The target is a HotDog ACOT-type domain-containing protein from Lactobacillaceae.

Target sequence: MDNIFFKRQMADYFVTPSMLNHMNITHGGTILYNIDSAMGIFANSYCHSRTLTGRIDKFIFHKKSYVGDHINFCITLLKTTSKTLTIYAEVNRLSLNSSDMELIGEAVFTYVVVDKNLEPIIGAIKPYKLTNTKEISYVKAIKKRFGIN

Starting binder, an 86-residue minibinder: SLKRLAKDYAAVFILIFRKGRLEQLKRFRKYLRRAIKTEKELDELLKEMEKEIRKNAPPEEAEKIIKSAREIFEKVRKKIRERRKQ

Here is the predicted structure of the unmutated complex.
């Protein structure tokens, strides 16, 4: 596996009590916070520059998670432009006594490459080129499902 | 705050002790090492966690859980000492 921007396993943490709402279910905001942080690191590693979250395109909660669950993000770069990266994540959980990962959410965020003054940098992002057929198919399917050109 | 972190880590560690696979214990150690950078912070966290464990588990079980937590914390302490370069 040579493409570290395809289905990259990132951000592994336990759901703690402070992450729960009053119904004892993981608060969506804590997942949002953690995935934004993980995707930011991912974006920085691709472009070797500082990035900022420019847009939250989509964030879907499919299933609940609970204290003790292990949360994992599986992150894929979808596309780049002259100044942005569009990134997709599967949000997965593993309960304490199970070996089966379960998809519980999906996210699509767009990051902007910025300089030290937090201004967008145009043309600083290397072109994103996929040649592996499985990777191309996966990315195409996600782009179609989420309306991403 | 340290007290909130101790409550969180105690709750998760109790569950790992009762239900978790060995791999989850290793994950807890990894996350602890990532979160705590000094021996002082580690000692303060353990002290607060022991209090929380005693509040939230029967006495005999609590002491077993605390013994397990101390073992994990000692492994993390060794890594902190290694980073200081002796």
């Amino acid at each position: 596996m040579d493409n570290i921007f395809f289905k990259r396993q990132m951000a592994d943490y336990f759901v703690t009590p402070s992450m729960l709402n009053h119904m004892n279910i993981t608060h969506g905001g804590t997942i949002l916070y953690n995935i934004d942080s993980a995707m930011g690191i991912f974006a920085n590693s691709y472009c070797h520059s500082r990035t900022l979250t420019g847009r939250i395109d989509k964030f879907i909660f499919h299933k609940k998670s609970y204290v003790g669950d292990h949360i994992n993000f599986c992150i894929t770069l979808l596309k780049t432009t002259s100044k942005t990266l569009t990134i997709y994540a599967e949000v997965n959980r593993l309960s304490l006594n199970s070996s089966d990962m379960e998809l519980i959410g999906e996210a699509v965020f767009t990051y902007v490459v910025v300089d030290k003054n937090l201004e967008p940098i145009i043309g600083a992002i290397k072109p994103y080129k996929l040649t592996n057929t499985k990777e191309i198919s996966y990315v195409k399917a996600i782009k179609k499902r989420f309306g991403i050109n | 705050s340290l007290k909130r972190l101790a409550k969180d880590y105690a709750a998760v560690f109790i569950l790992i002790f009762r239900k978790g696979r060995l791999e989850q214990l290793k994950r807890f150690r990894k996350y602890l090492r990532r979160a705590i950078k000094t021996e002082k912070e580690l000692d303060e966290l353990l002290k607060e966690m022991e209090k929380e464990i005693r509040k939230n588990a029967p006495p005999e079980e609590a002491e077993k859980i605390i013994k397990s937590a101390r073992e994990i914390f000692e492994k993390v302490r060794k890594k902190i000492r290694e980073r200081r370069k002796q």

All structures and binding outcomes here come from computer prediction rather than measurement.

The first candidate is R4->H + D8->H + I16->Y + R21->I. In the starting binder's first helix, R4 rests against target S18, D8 hydrogen bonds to target T16 and S18, and I16 lies on target F14. The binder's loop residue R21 only grazes the target's L96 to S99 loop. When these swaps are modeled, the complex is strongly destabilized, and the starting design remains the current lead. No reliable binding arrangement emerges. Losing D8's hydrogen bonds is a plausible cause, but four simultaneous changes cannot be untangled.

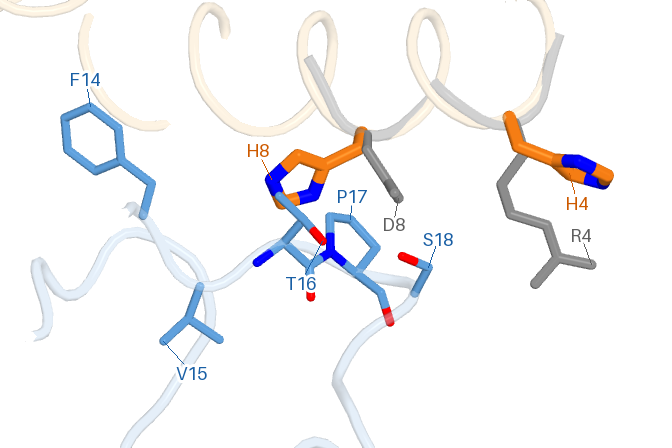
D8->H and R4->H, laid onto the earlier pose near target T16, P17 and S18, with old side chains gray, new ones orange and target residues blue. In every panel, a dashed line is a polar contact in that particular model; the text goes by what most predictions agree on, which may be fewer bonds.

Next comes V12->I, at a first-helix valine that sits against target F14 and T16. Relative to the current lead, this swap weakens the predicted association, so valine stays. The isoleucine only brushes target V15, T16, P17, V67 and G68, and contacts gained by binder I16 and R27 do not compensate. The extra carbon probably spoils a close fit.

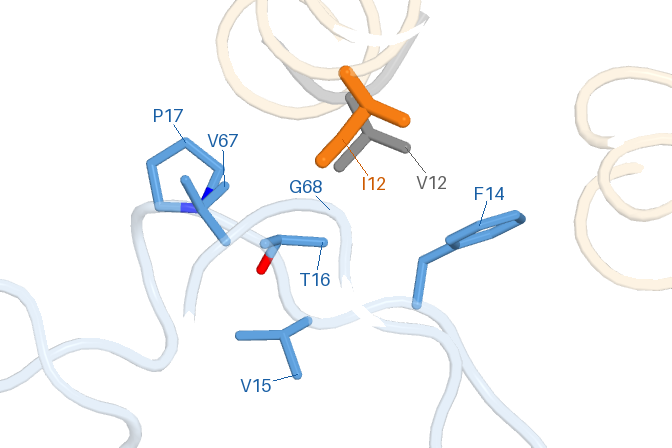
V12->I beside target F14, T16, P17 and V67.

D8->S alters the binder aspartate that nestles against target T16, P17 and S18, hydrogen bonding to T16 and S18, including the backbone of S18. Predicted binding deteriorates sharply, and the swap is dropped. The model cannot place this binder with confidence. Target P17 and S18 begin a helix, where exposed backbone NH groups generally welcome a negative charge. Serine is neutral and probably too short to stand in.

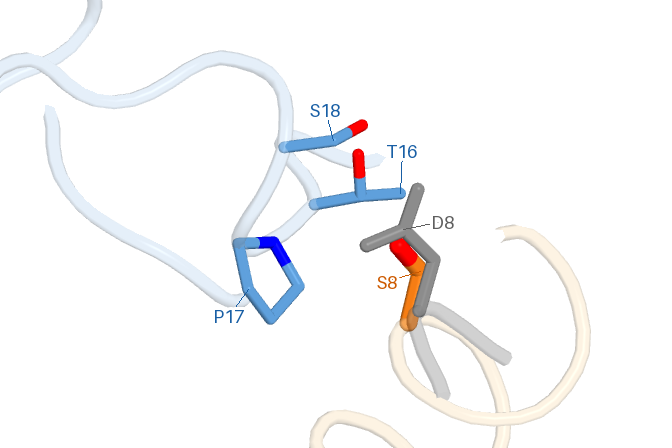
D8->S, laid onto the earlier pose beside target T16, P17 and S18.

D8->Y puts an aromatic ring in place of that same aspartate and its hydrogen bonds to target T16 and S18. Honestly, this mutant looks like a big step backward in the prediction, and D8 stays. Again there is no trustworthy pose. Tyrosine can hydrogen bond, but its hydroxyl sits at the far end of a bulky, uncharged ring, likely a poor match for this compact polar site.

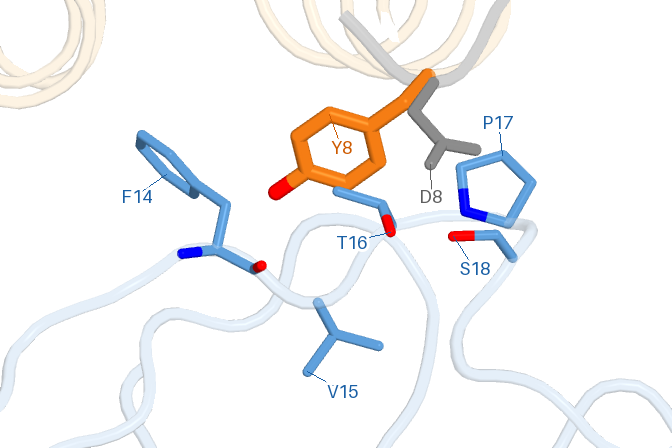
D8->Y, laid onto the earlier pose near target T16, P17 and S18.

In the binder's second helix, Y31->F removes the hydroxyl from a tyrosine that contacts target D12, Y13, F14 and H70 and hydrogen bonds to H70. When the swap is modeled, the complex is stabilized, and this candidate becomes the current lead. F31 lies against target Y13 and F14, while binder R27 now supplies a hydrogen bond to H70. Binder Y9 also reaches target T16, and binder Q24 leaves F14 and bonds to the backbone of target S95. Perhaps the hydroxyl costs more to pull out of water than it repays in this aromatic neighborhood.

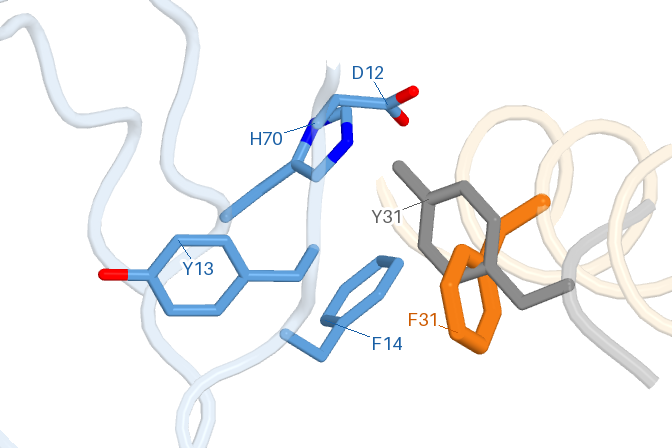
Y31->F among target D12, Y13, F14 and H70.

The following candidate is R4->E + Y9->M + F28->M + F31->H. Binder R4 now only skims target S18, Y9 touches target T16, F28 leans on target F14, and F31 covers target Y13 and F14. Relative to the current lead, the set greatly weakens the predicted association and is discarded. It yields no dependable pose. A polar histidine on the aromatic patch is one suspect, though no swap is isolated.

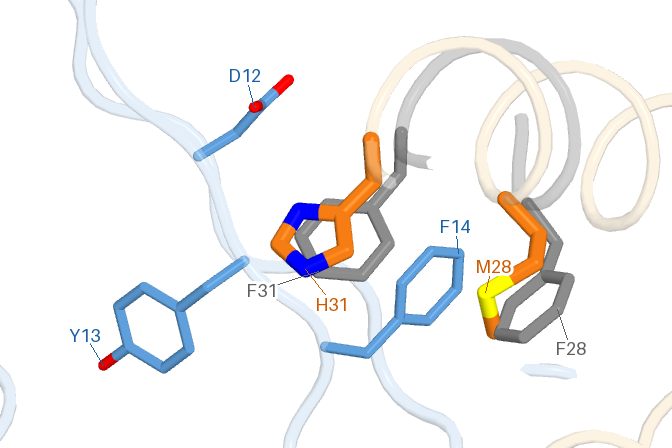
F31->H and F28->M near target D12, Y13 and F14.

D8->R + A11->E + K19->R + F28->Y spans the first two helices. Binder D8 holds target T16 and S18, A11 sits against target P17, K19 touches target L96 and hydrogen bonds to N97, and F28 rests on target F14. Predicted binding deteriorates severely, so none of these is kept. The binder finds no convincing position on the target. Reversing the charge at position 8 could be enough, given the single swaps there, and a glutamate crowded against P17 may add to the damage.

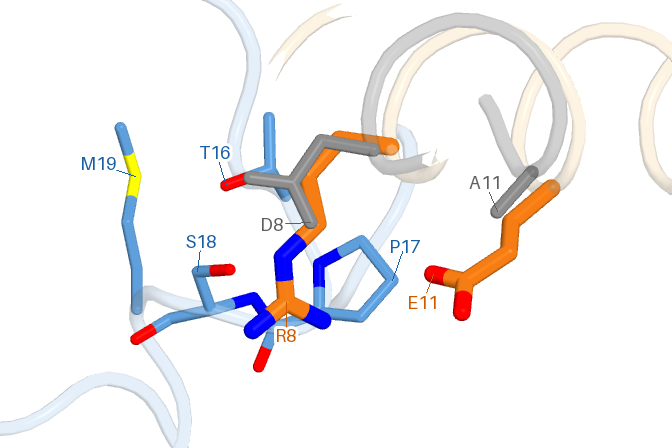
D8->R and A11->E, laid onto the earlier pose near target T16, P17, S18 and M19.

L22->K changes a leucine near the start of the second helix that has no consistent contact with the target. Honestly, the modeled mutant looks like an improvement, and it takes over as the current lead, with F31 retained. The lysine makes no consistent contact either, but its neighbors shift. Binder R21 forms a backbone-to-backbone hydrogen bond with target L96, and binder Q24 also bonds to the L96 backbone, while binder K19 lets go of L96 and N97. The benefit is presumably indirect, perhaps through how the binder's loop settles.

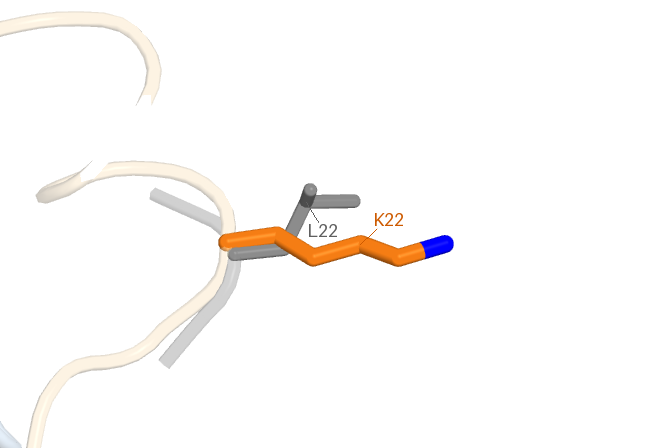
L22->K, with no target residue close enough to be drawn.

D8->N replaces the aspartate bonded to target T16 and S18 with its neutral look-alike. When this swap is modeled, the complex is destabilized, and aspartate is retained. N8 still touches T16 and P17 and keeps the hydrogen bonds to S18, but the one to T16 disappears, as does binder R21's backbone pairing with target L96. Asparagine's milder penalty, compared with serine or tyrosine, suggests that shape preserves the pose while the carboxylate adds something more.

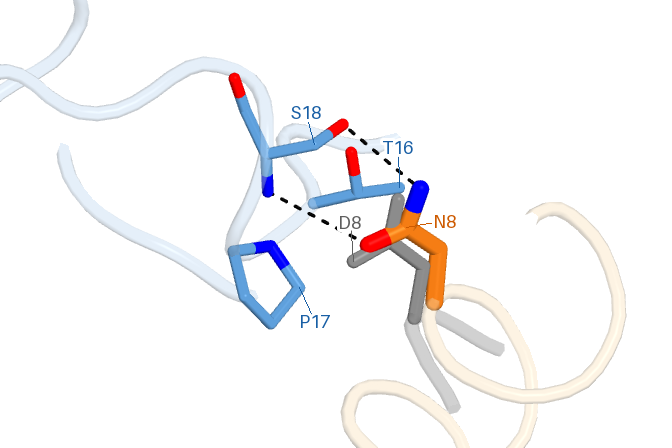
D8->N beside target T16, P17 and S18.

Q24->H concerns a second-helix glutamine that touches target L96 and hydrogen bonds to the backbone of S95, L96 and S98. Relative to the current lead, it does not appreciably alter the predicted association, and it is not adopted. H24 bonds to the backbone of target L94 and S95 and lies against L94 and L96, while binder R21 rearranges its hold on the same loop. One set of contacts seems to substitute for another.

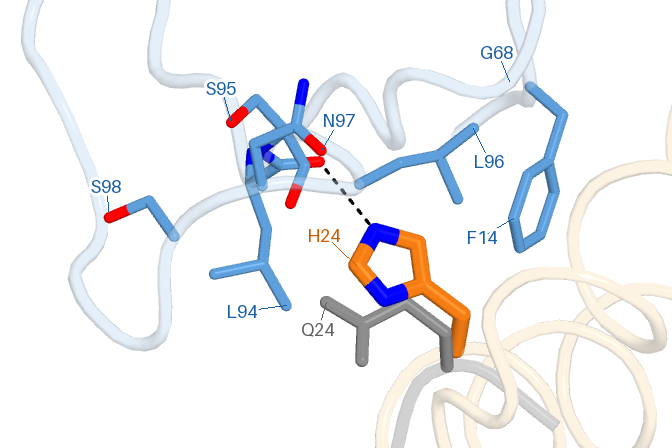
Q24->H beside target L94, S95, L96 and S98.

F31->Y returns the hydroxyl to the binder ring that rests on target Y13 and F14. Predicted binding deteriorates, so phenylalanine stays. Y31 adds contact with target D12 but does not recover its hydrogen bond to H70, and binder Q24 loses its bond to the backbone of target L96. Phenylalanine now comes out ahead in two backgrounds, which supports the idea that this spot prefers a nonpolar side chain.

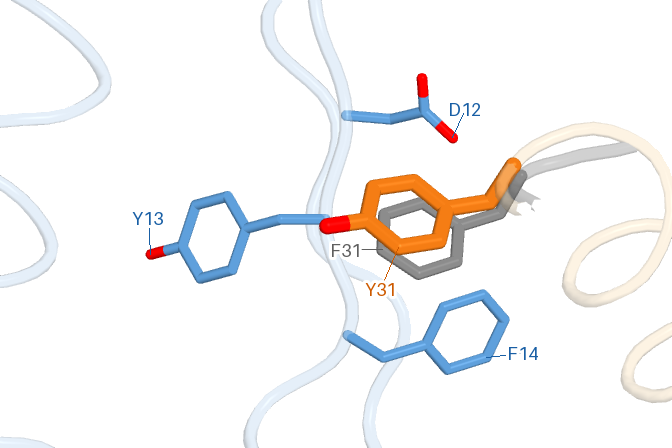
F31->Y beside target D12, Y13 and F14.

G20->V adds a side chain to a glycine in the binder's loop that only grazes target L96. Honestly, the prediction makes this mutant look like a step backward, and it is set aside. Valine has no lasting contact with the target. Next door, binder R21 gives up its backbone pairing with target L96 and its contact with N97, though it makes other hydrogen bonds to that loop. Glycine allows backbone angles that branched residues resist, and this turn may need them.

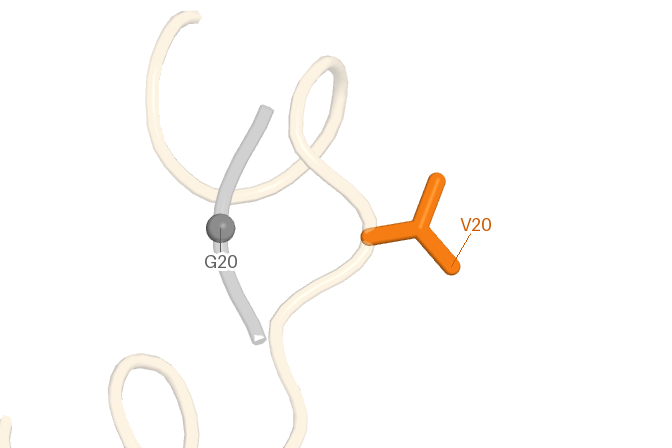
G20->V, with the old binder laid onto the new pose and no target residue close enough to be drawn.

G20->I puts a larger branched residue at the same binder glycine, at the fringe of target L96. When it is modeled, the complex is destabilized, and glycine stays. Isoleucine likewise finds nothing to hold, and binder R21 shifts in much the same way, although binder K19 regains target L96 and N97. The matching results point toward strain in the binder's turn.

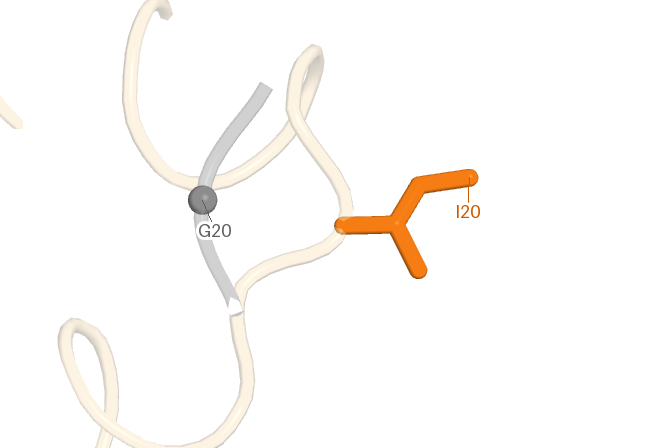
G20->I, with the old binder laid onto the new pose and no target residue close enough to be drawn.

Back in the first helix, Y9->I replaces a tyrosine that leans on target T16. Relative to the current lead, the swap weakens the predicted association and is not kept. I9 has no regular contact with the target, and the rest of the interface shows no notable change. The shorter side chain probably cannot reach T16.

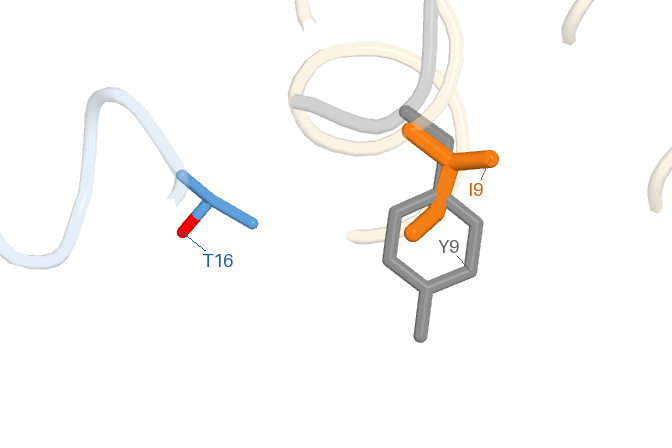
Y9->I near target T16.

Q24->M exchanges the binder glutamine bonded to the backbone of target S95, L96 and S98 for a nonpolar chain of similar length. Predicted binding remains comparable, and the current lead is unchanged. M24 makes none of those hydrogen bonds and instead settles against target H70, L94 and L96. Hydrophobic contact apparently makes up the difference, so the glutamine's bonds look dispensable.

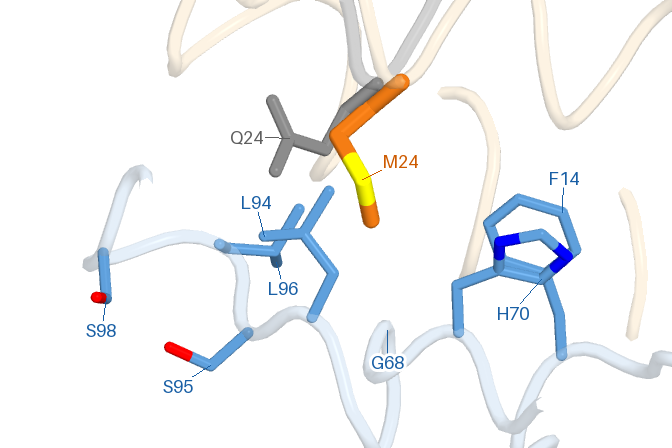
Q24->M among target H70, L94, S95 and L96.

Then comes D8->E + L15->Q + Q24->R + R27->Q. Binder D8 bonds to target T16 and S18, L15 lies against target V67 and L96, and Q24 bonds to the target's loop backbone. Binder R27 touches target L94 and hydrogen bonds to H70. Honestly, this mutant looks like a large step backward in the model, and it is dropped. E8 keeps the hydrogen bonds but no longer touches P17, and R24 touches L94 and still bonds to the backbone of S95 and S98. Q15 only brushes its former partners, and Q27 loses both L94 and the bond to H70. Weaker hydrophobic contact may contribute, but the blame cannot be pinned on one swap.

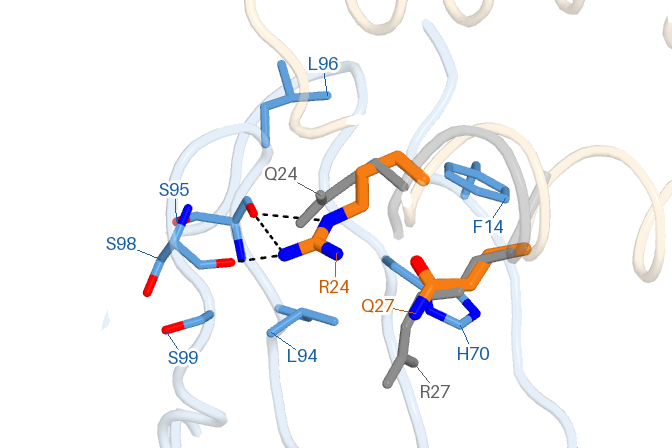
Q24->R and R27->Q near target F14, H70, L94, S95 and S98.

Q24->L + F28->M + R29->I + F31->I reworks the second helix. Binder Q24 bonds to the backbone of target S95, L96 and S98, F28 rests on target F14, F31 covers target Y13 and F14, and R29 has no stable contact. When these swaps are modeled, the complex is stabilized, and all four pass into the current lead. L24 fits against target F14, L94 and L96, M28 stays on F14, and I31 touches D12, Y13 and F14, while I29 remains out of contact. Binder K19 regains its bond to target N97, binder R21 trades its backbone pairing for other bonds to the S95 and L96 backbone, and binder Y9 leaves T16. A more continuous nonpolar surface around F14 is a reasonable explanation, but the credit belongs to the set.

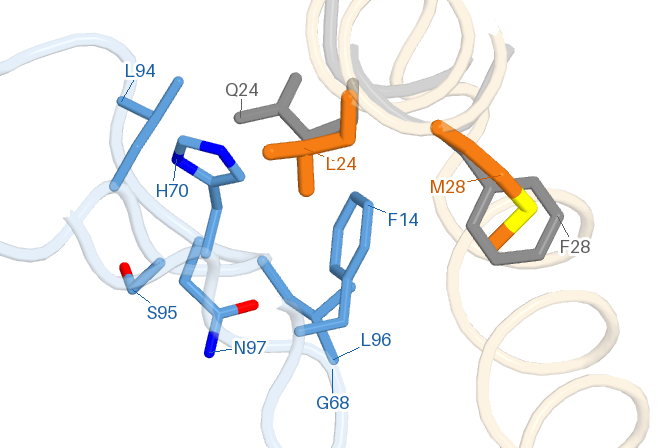
Q24->L and F28->M near target F14, H70, L94 and L96.

R84->Q alters an arginine in the binder's fourth helix that does not engage the target. Relative to the current lead, it leaves the predicted association essentially unaltered, so arginine stays. Glutamine makes no contact either, as expected for a position away from the interface.

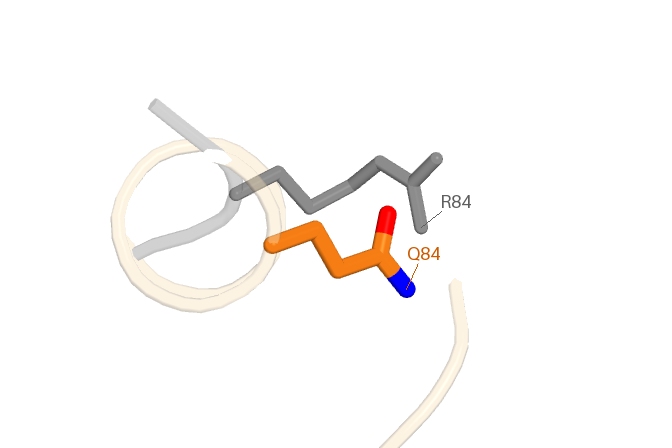
R84->Q, with no target residue close enough to be drawn.

The best design overall carries L22->K + Q24->L + F28->M + R29->I + Y31->I, having reached isoleucine at position 31 by way of phenylalanine. It is predicted to bind far better than the starting design, with a confidently modeled interface.

Final sequence: SLKRLAKDYAAVFILIFRKGRKELLKRMIKILRRAIKTEKELDELLKEMEKEIRKNAPPEEAEKIIKSAREIFEKVRKKIRERRKQ

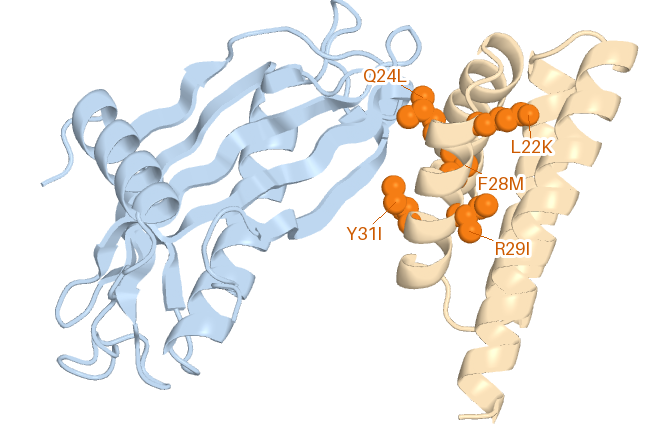
The whole final complex, with the target pale blue, the binder pale orange and side chains that differ from the start as orange spheres.

The predictions favor a binder that pairs a precise polar anchor with a broad nonpolar patch. The anchor is binder D8, hydrogen bonded to target T16 and S18, where even asparagine falls short. Beside it, small A11 sits against target P17. The patch centers on target F14, which is covered by binder V12, I16, L24, M28 and I31, and extends to target V67, L94 and L96 through binder L15 and L24. Position 24 tolerates both polar and nonpolar residues, whereas position 31 does best with a nonpolar one.

Around the rim, the favored model uses long, positively charged side chains. Binder R27 bonds to target H70, R34 forms a salt bridge with target D12, and K19 and R21 hold the target's S95 to S98 loop, though none of these is tested alone. Lysine is favored over leucine at binder position 22, despite making no steady contact. The predictions argue against replacing the binder's D8, enlarging V12, restoring a hydroxyl at position 31, or putting a branched residue in place of G20, and against shortening Y9 to isoleucine while it touches target T16.